Student: The target is a stress responsive A/B barrel domain protein from Pseudomonadota: MIEHCVFIRFQDDVVPEKCLQLVQAFEDLQGQMDGLVSISAGHNTPFEAKSHGFEYGFIARFTSNKALLAYQADPRHQVLGAALVAHAQGGLDGIFVFDLAHS

The starting binder is a nanobody: QVQLQESGGGLVQAGGSLRLSCAVSGITASERSMYWYRQAPGKQRELVAIILRDGSTYYADSAKGRFTISRDNTKNTVYLQMDNLKPEDTAVYYCNAYRDGQNYWGQGTQVTVSS

Structure prediction before any mutation:
């Protein structure tokens, strides 16, 4: 199992409704790809104030590395991902990715 | 039974416009993402446009600024408005949906853009 965690630091002029819309767009990919178990999108719940500006994101769960690589190559993901980059602060610098492998 | 039926293709001069329609039955178009793809002769099928459940829209680079995907929920129909058409837009255009692990495609509609 791989938890593909993607968190975004959006540009200051992107309103919260748009920030949420951009990450929730990835939830529509659920059920459309082999080995994609689930996608959950949302915003930080700031109990500890330790997000470092990454206030929105999603977690996509995959059965294997192969499934994650297929997802990354999918044109639907690439189109939605380009929209994230266009609204992120500093482009790719505003996108944090952590891939957690577990059993 | 899920069925997707494209219409509105044809021959148009470069710089012209066409509006494609995708009649949807067996599923509700507003309850899932809907897609337009195209396939030119000898090429792989490529994504053109996305409309999500919440009505937000996204486009491949080749379509940005020229094409508009939309949906009429009362008619269960998805549209692709294509403006400023170019010869390289010549392709069969397909409507696409996903339901319960299955891809559904229409039969396609031919768009031919003459120079």
């Amino acid at each position: 199992m791989i938890e593909h965690c993607v968190f975004i630091r959006f540009q200051d002029d992107v309103v919260p409704e748009k920030c949420l819309q951009l990450v929730q767009a990835f939830e529509d990919l659920q059920g459309q790809m082999d080995g994609l178990v689930s996608i959950s999108a949302g915003h930080n719940t700031p109990f500890e104030a330790k997000s470092h500006g990454f206030e929105y994101g999603f977690i996509a769960r995959f059965t294997s590395n192969k499934a994650l690589l297929a997802y990354q190559a999918d044109p639907r993901h690439q189109v939605l991902g380009a929209a994230l980059v266009a609204h992120a602060q500093g482009g790719l610098d505003g996108i944090f990715v952590f891939d957690l492998a577990h059993s | 039974q899920v069925q997707l039926q494209e219409s509105g293709g044809g021959l148009v001069q470069a710089g012209g416009s066409l509006r494609l329609s995708c009649a949807v039955s067996g599923i509700t178009a507003s309850e899932r993402s809907m897609y337009w793809y195209r396939q030119a002769p000898g090429k792989q099928r490529e994504l053109v446009a996305i409309i999500l459940r919440d009505g937000s829209t996204y486009y491949a680079d080749s379509a940005k600024g020229r094409f508009t995907i939309s949906r009429d929920n009362t008619k269960n129909t998805v549209y692709l408005q294509m403006d400023n058409l170019k010869p390289e837009d010549t392709a069969v255009y397909y409507c696409n949906a996903y339901r319960d692990g299955q891809n559904y495609w229409g039969q396609g509609t031919q768009v031919t853009v003459s120079s």

How does it sit?

Tutor: Everything here, from each complex to each binding outcome, is predicted by modelling rather than measured. Numbering runs sequentially along each chain, not by an antibody scheme.

The binder lies across two helical stretches and a loop. In CDR1, Ser33 and Tyr35 hydrogen-bond to the target's Gln32, and Tyr35 also rests against Gln32 and Arg76. Framework Leu47 covers the target's Pro75, Arg76 and Val79. CDR2 places Ile50, Leu52 and Tyr58 on a largely hydrophobic patch, Arg53 against target Asp28, and Ser56 beside target Gln21. In CDR3, Tyr98 meets the target's Gly31 and Gln32.

Student: Are L52Y and S56G together likely to make the binder stickier?

Tutor: No, likely far less sticky. Leu52 fits against the target's Ala25 and Asp28, and Ser56 against Gln21, but the variant has no reliable pose. Tyrosine may crowd that spot, or glycine may loosen the loop.

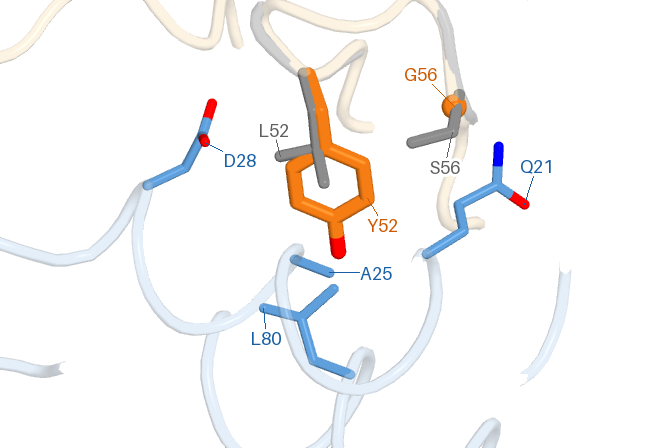
L52Y and S56G are overlaid on the earlier pose near target Gln21, Ala25 and Asp28, with old side chains gray, new ones orange and target residues blue. These views use one predicted model apiece and draw its polar contacts as dashes; the text follows the consensus of the predictions, so the two can differ.

Student: Is S33T with R53S deleterious to binding?

Tutor: Yes, it is predicted to be severely deleterious, and the binding mode becomes uncertain. Serine cannot reproduce Arg53's salt bridge to target Asp28, a plausible cost. Threonine might also disturb position 33's hydrogen bond to Gln32.

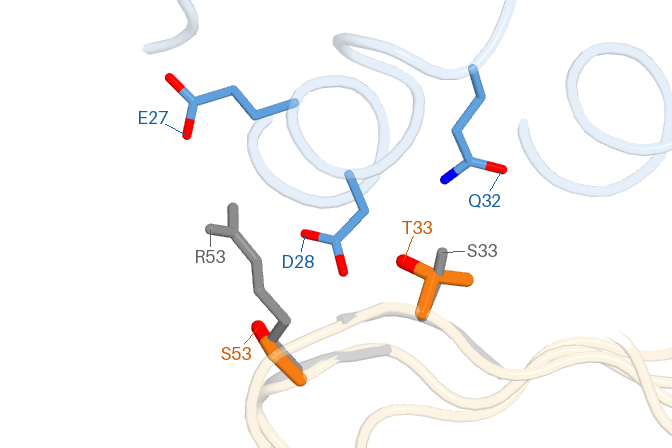
S33T and R53S are overlaid on the earlier pose near target Asp28 and Gln32.

Student: Can I order I50V with G101A without worrying about losing binding?

Tutor: No, predicted binding drops sharply. Ile50 rests on the target's Val79 and Leu80, while Gly101 only grazes Gly31. Valine removes a methyl group and alanine adds one, but without a dependable pose, neither can be singled out.

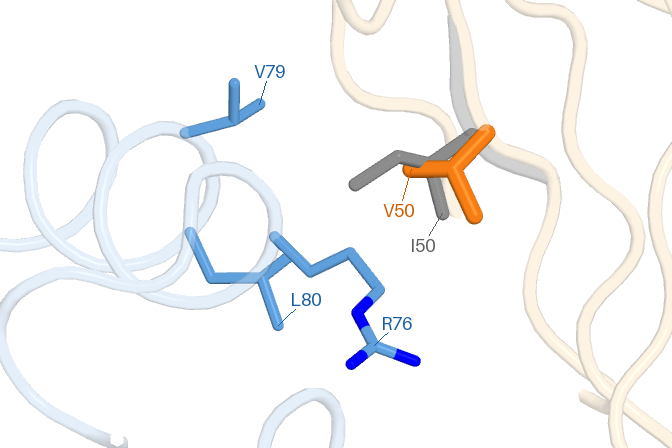
I50V is overlaid on the earlier pose near target Arg76, Val79 and Leu80.

Student: Would Y58F with Y59Q make it stickier?

Tutor: No, likely much less sticky. Tyr58 covers the target's Ala25, Leu80 and Ala83, and Tyr59 just brushes Val79. Phenylalanine keeps the ring, so those contacts don't readily explain why this variant finds no convincing placement.

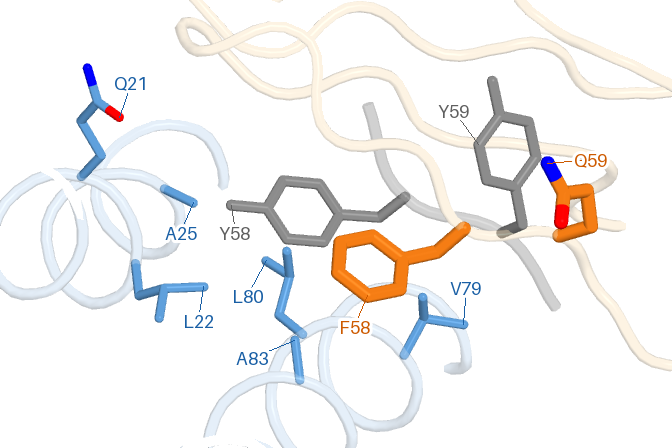
Y58F and Y59Q are shown near target Ala25, Val79, Leu80 and Ala83.

Student: Is S56G with Y58K deleterious?

Tutor: Yes, strongly so in the prediction, with no trustworthy pose. Lysine puts a charge where Tyr58's ring covers hydrophobic target residues, probably a poor trade. Glycine also removes the side chain beside Gln21, so both are suspects.

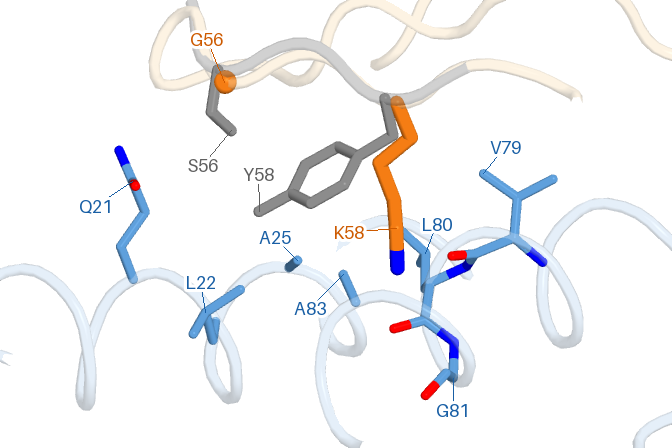
Y58K and S56G are overlaid on the earlier pose near target Gln21, Ala25, Leu80 and Ala83.

Student: Can I safely order S56L with Y58M?

Tutor: No, binding likely falls steeply, and the complex is again unresolved. Methionine is hydrophobic but lacks Tyr58's flat face, while leucine replaces a small polar group beside target Gln21. Either could spoil the fit.

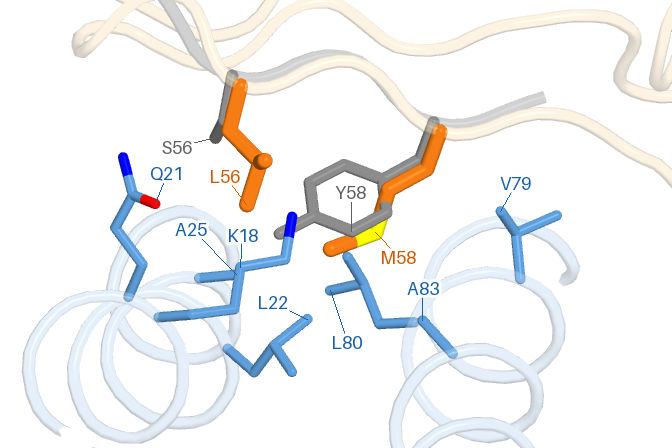
Y58M and S56L are shown near target Gln21, Leu22, Ala25 and Leu80.

Student: Is D54S likely to make the binder stickier?

Tutor: No, likely unchanged. Asp54 hardly reaches the target's Gln21, and serine makes no lasting contact. Ser56 gains a hydrogen bond to Gln21, while Tyr35 loses its packing against Gln32. The starting design remains the current lead.

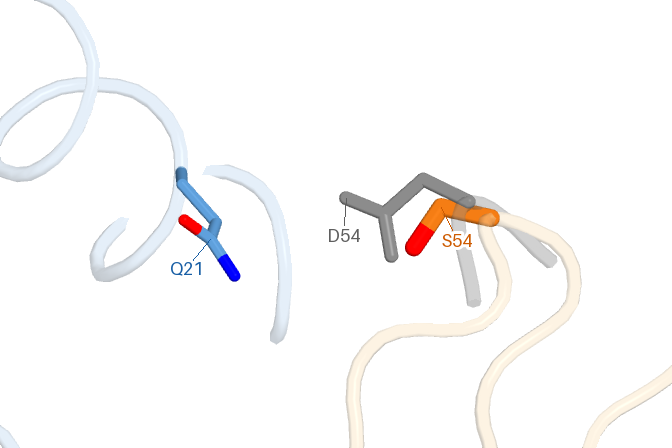
D54S is shown near target Gln21.

Student: Is S33P deleterious?

Tutor: No, it is predicted to be advantageous, and it becomes the current lead. Ser33's hydrogen bond to target Gln32 gives way to a proline ring nestled against Asp28 and Gln32. Tyr98 gains a backbone hydrogen bond to Gln32, Tyr35 stops packing on that residue, and Ile50 trades Leu80 for Arg76. Proline may help both by filling space and by stiffening CDR1.

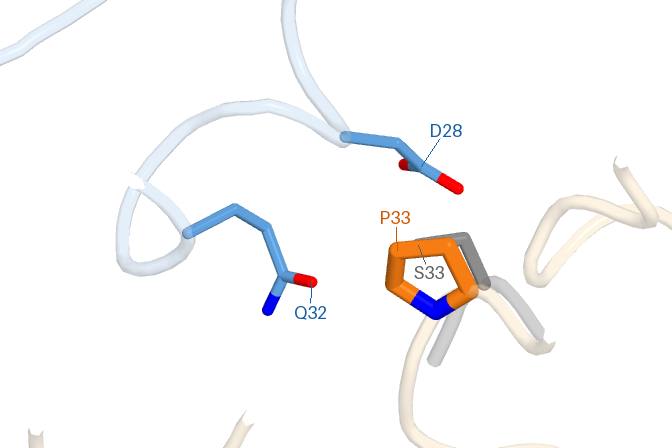
S33P is shown near target Asp28 and Gln32.

Student: Can I order Y58F on this lead without losing binding?

Tutor: Yes, predicted binding holds steady, though the lead stays as it is. Phenylalanine keeps the target's Ala25, Leu80 and Ala83 and adds Leu22, while Ser56 hydrogen-bonds to Gln21. The hydroxyl seems dispensable. That casts suspicion on Y59Q in the earlier round, although that design lacked Pro33.

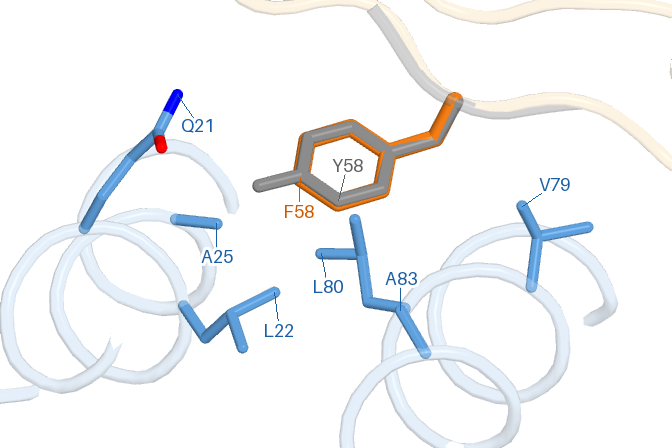
Y58F is shown near target Leu22, Ala25, Leu80 and Ala83.

Student: Would G101S make it stickier?

Tutor: No, likely about the same. Gly101 has no persistent contact in the current lead, and serine merely skims target Asp34, apparently too lightly to matter.

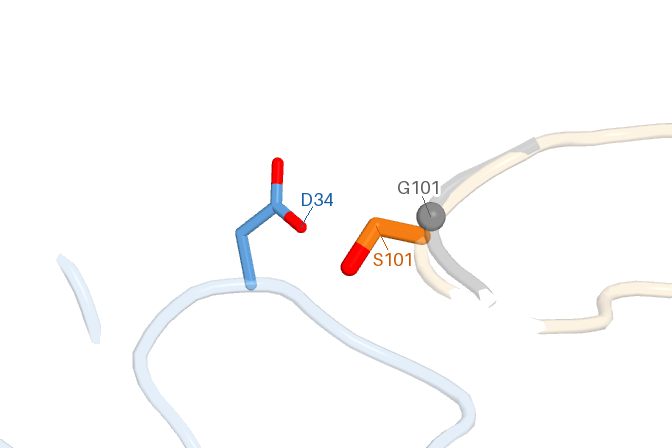
G101S is shown near target Asp34.

Student: Is L52S deleterious?

Tutor: No, it is predicted to be neutral, so it isn't carried forward. Leucine's packing on target Ala25 and Asp28 is exchanged for a hydrogen bond to Asp28, which may compensate. Neighbours shift too: Tyr35 regains packing on Gln32 as Pro33 loses it, Ile50 returns from Arg76 to Leu80, and Tyr98 swaps Gly31 for Arg76.

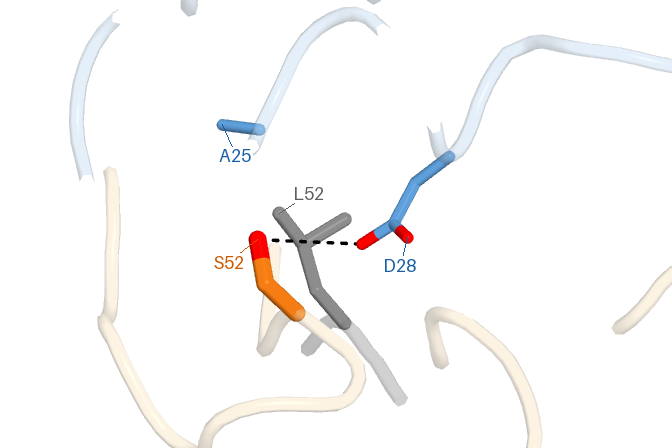
L52S is shown near target Ala25 and Asp28.

Student: Can I order I50V with D54S without worry?

Tutor: Yes, binding is expected to improve, and both mutations join Pro33 in the current lead. Ile50 presses on the target's Arg76 and Val79, whereas valine only grazes Val79. Ser54 loses aspartate's faint contact with Gln21. Ser56 gains a hydrogen bond to Gln21, and Tyr35 loses its bond to Gln32.

These contacts don't explain the gain. D54S alone is neutral before Pro33 arrives, and I50V fares badly with G101A, so context may matter and neither earns sole credit.

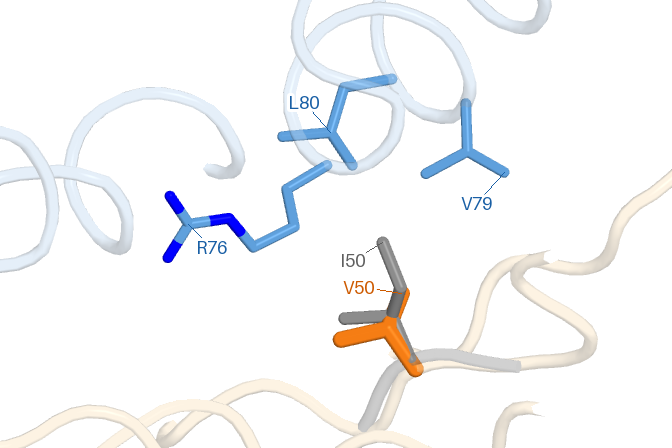
I50V is shown near target Arg76, Val79 and Leu80.

Student: Is P33L with L52R likely to be stickier?

Tutor: No, likely far less sticky, with no credible pose. Pro33 and Leu52 both lie against target Asp28, and both replacements are larger. Arginine could in principle pair with that aspartate, but crowding or the loss of proline's rigidity may prevail.

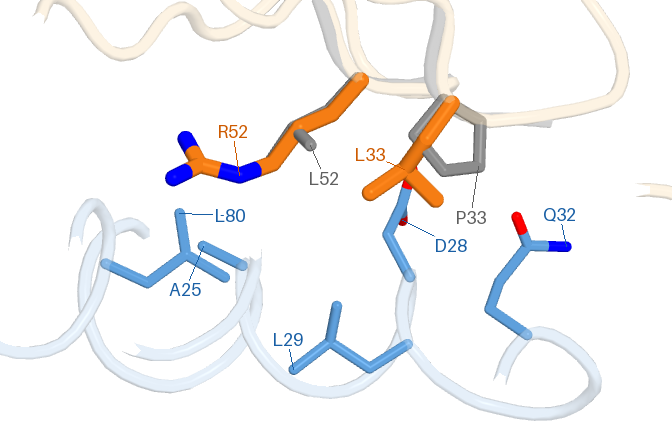
L52R and P33L are overlaid on the earlier pose near target Ala25, Asp28 and Gln32.

Student: Is L52S with S56L deleterious?

Tutor: Yes, it is predicted to be deleterious. Ser52 now scarcely reaches target Asp28, and Leu56 lies against Gln21 and Leu22 in place of serine's hydrogen bond. Tyr35 recovers its Gln32 contacts and Ser54 meets Gln21, but Pro33 loses Gln32, Leu47 loses Arg76 and Tyr58 loses Ala25. L52S is neutral on the previous lead, so S56L is the likelier cause, though unproven.

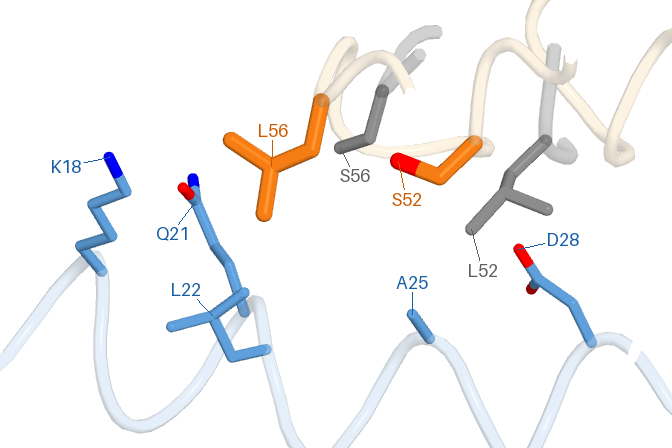
S56L and L52S are shown near target Gln21, Leu22, Ala25 and Asp28.

Student: Can I safely order S56R?

Tutor: No, predicted binding drops heavily. Arginine still hydrogen-bonds to target Gln21 and adds packing there, while Leu47 loses Arg76. The contacts hardly account for so large a fall; perhaps a long, charged side chain suits this spot poorly.

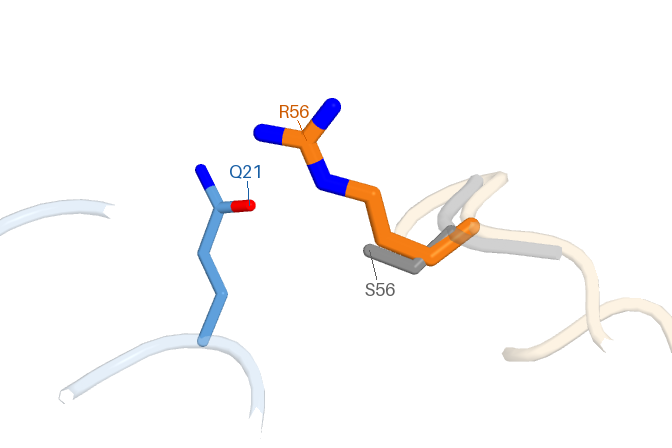
S56R is shown near target Gln21.

Student: Would P33A with L52S make it stickier?

Tutor: No, likely much less sticky, and its placement is uncertain. Both mutations shrink side chains that rest on target Asp28. Since L52S is tolerated earlier, losing proline is the stronger suspect, although the two losses may compound.

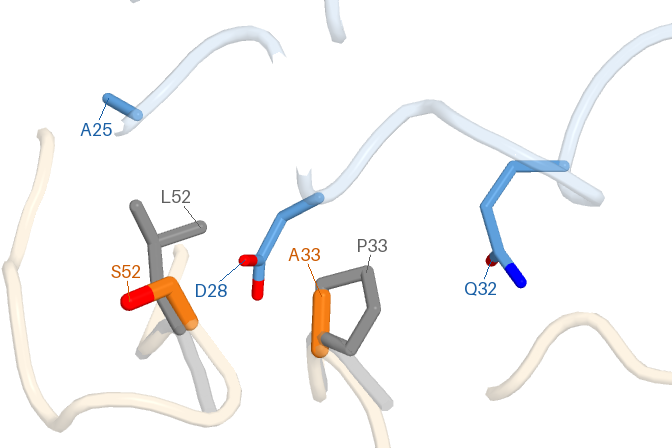
P33A and L52S are overlaid on the earlier pose near target Ala25, Asp28 and Gln32.

Student: Is Y35F with Y58S deleterious?

Tutor: Yes, the predicted loss is large. Phe35 keeps tyrosine's contact with target Arg76. Tyr58, however, spans Leu22, Ala25, Leu80 and Ala83, whereas serine only brushes Val79, Leu80 and Ala83. Uncovering that patch probably does the damage, though this round cannot clear Y35F.

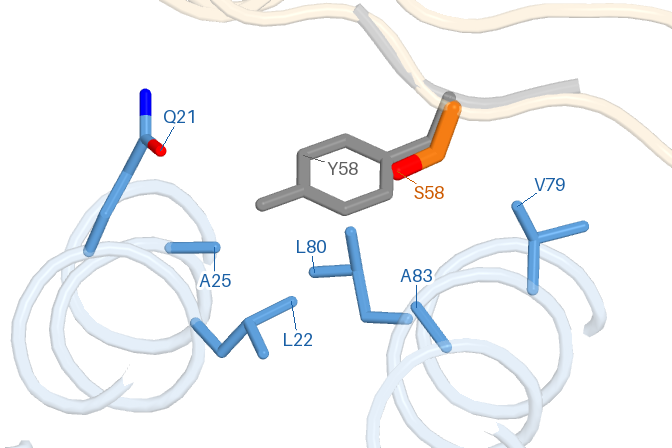
Y58S is shown near target Leu22, Ala25, Leu80 and Ala83.

Student: Can I order Y35L without losing binding?

Tutor: No, binding likely falls a long way, and no reliable pose emerges. Tyr35 lies against target Arg76. Aromatic rings pair well with arginine, and shorter, branched leucine probably cannot substitute.

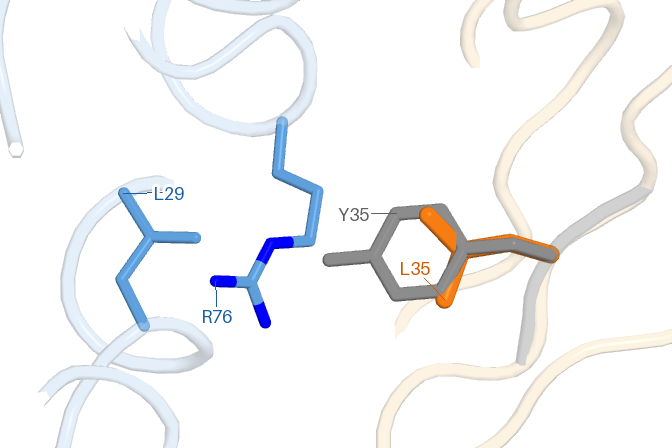
Y35L is overlaid on the earlier pose near target Leu29 and Arg76.

Student: Which design comes out best overall?

Tutor: The one carrying S33P, I50V and D54S, which has a confidently modelled interface and is predicted to bind better than the start: QVQLQESGGGLVQAGGSLRLSCAVSGITASERPMYWYRQAPGKQRELVAVILRSGSTYYADSAKGRFTISRDNTKNTVYLQMDNLKPEDTAVYYCNAYRDGQNYWGQGTQVTVSS

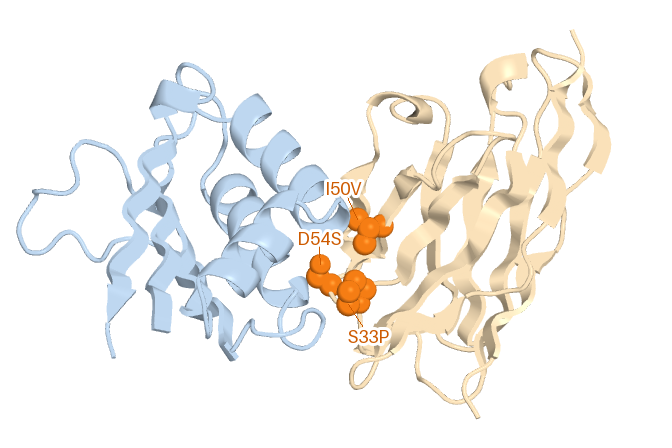
The whole final complex shows the target in pale blue, the binder in pale orange and the changed side chains as orange spheres.

Student: So what does this target want from a binder?

Tutor: The predictions favor proline at binder position 33, against the target's Asp28 and Gln32, and an aromatic ring at 58, tyrosine or phenylalanine, over Leu22, Ala25, Leu80 and Ala83. They also favor keeping Tyr35 against Arg76 and small, polar Ser56 bonded to Gln21. Position 52 takes leucine or, in one setting, serine. Val50 and Ser54 help as a pair, despite little contact.

The modelled interface also relies on binder residues never changed on their own: Arg53's salt bridge and backbone hydrogen bond to Asp28, Leu47 over Pro75, Arg76 and Val79, and Tyr98, which rests on Gly31 and Gln32 and hydrogen-bonds to Gln32 and Asp34.

The clearest things to avoid are leucine at 35 and arginine at 56. From paired mutations, and so less certainly, the predictions also disfavor bulky residues at 52, glycine or leucine at 56, and giving up Pro33, Arg53, Tyr59 or the ring at 58.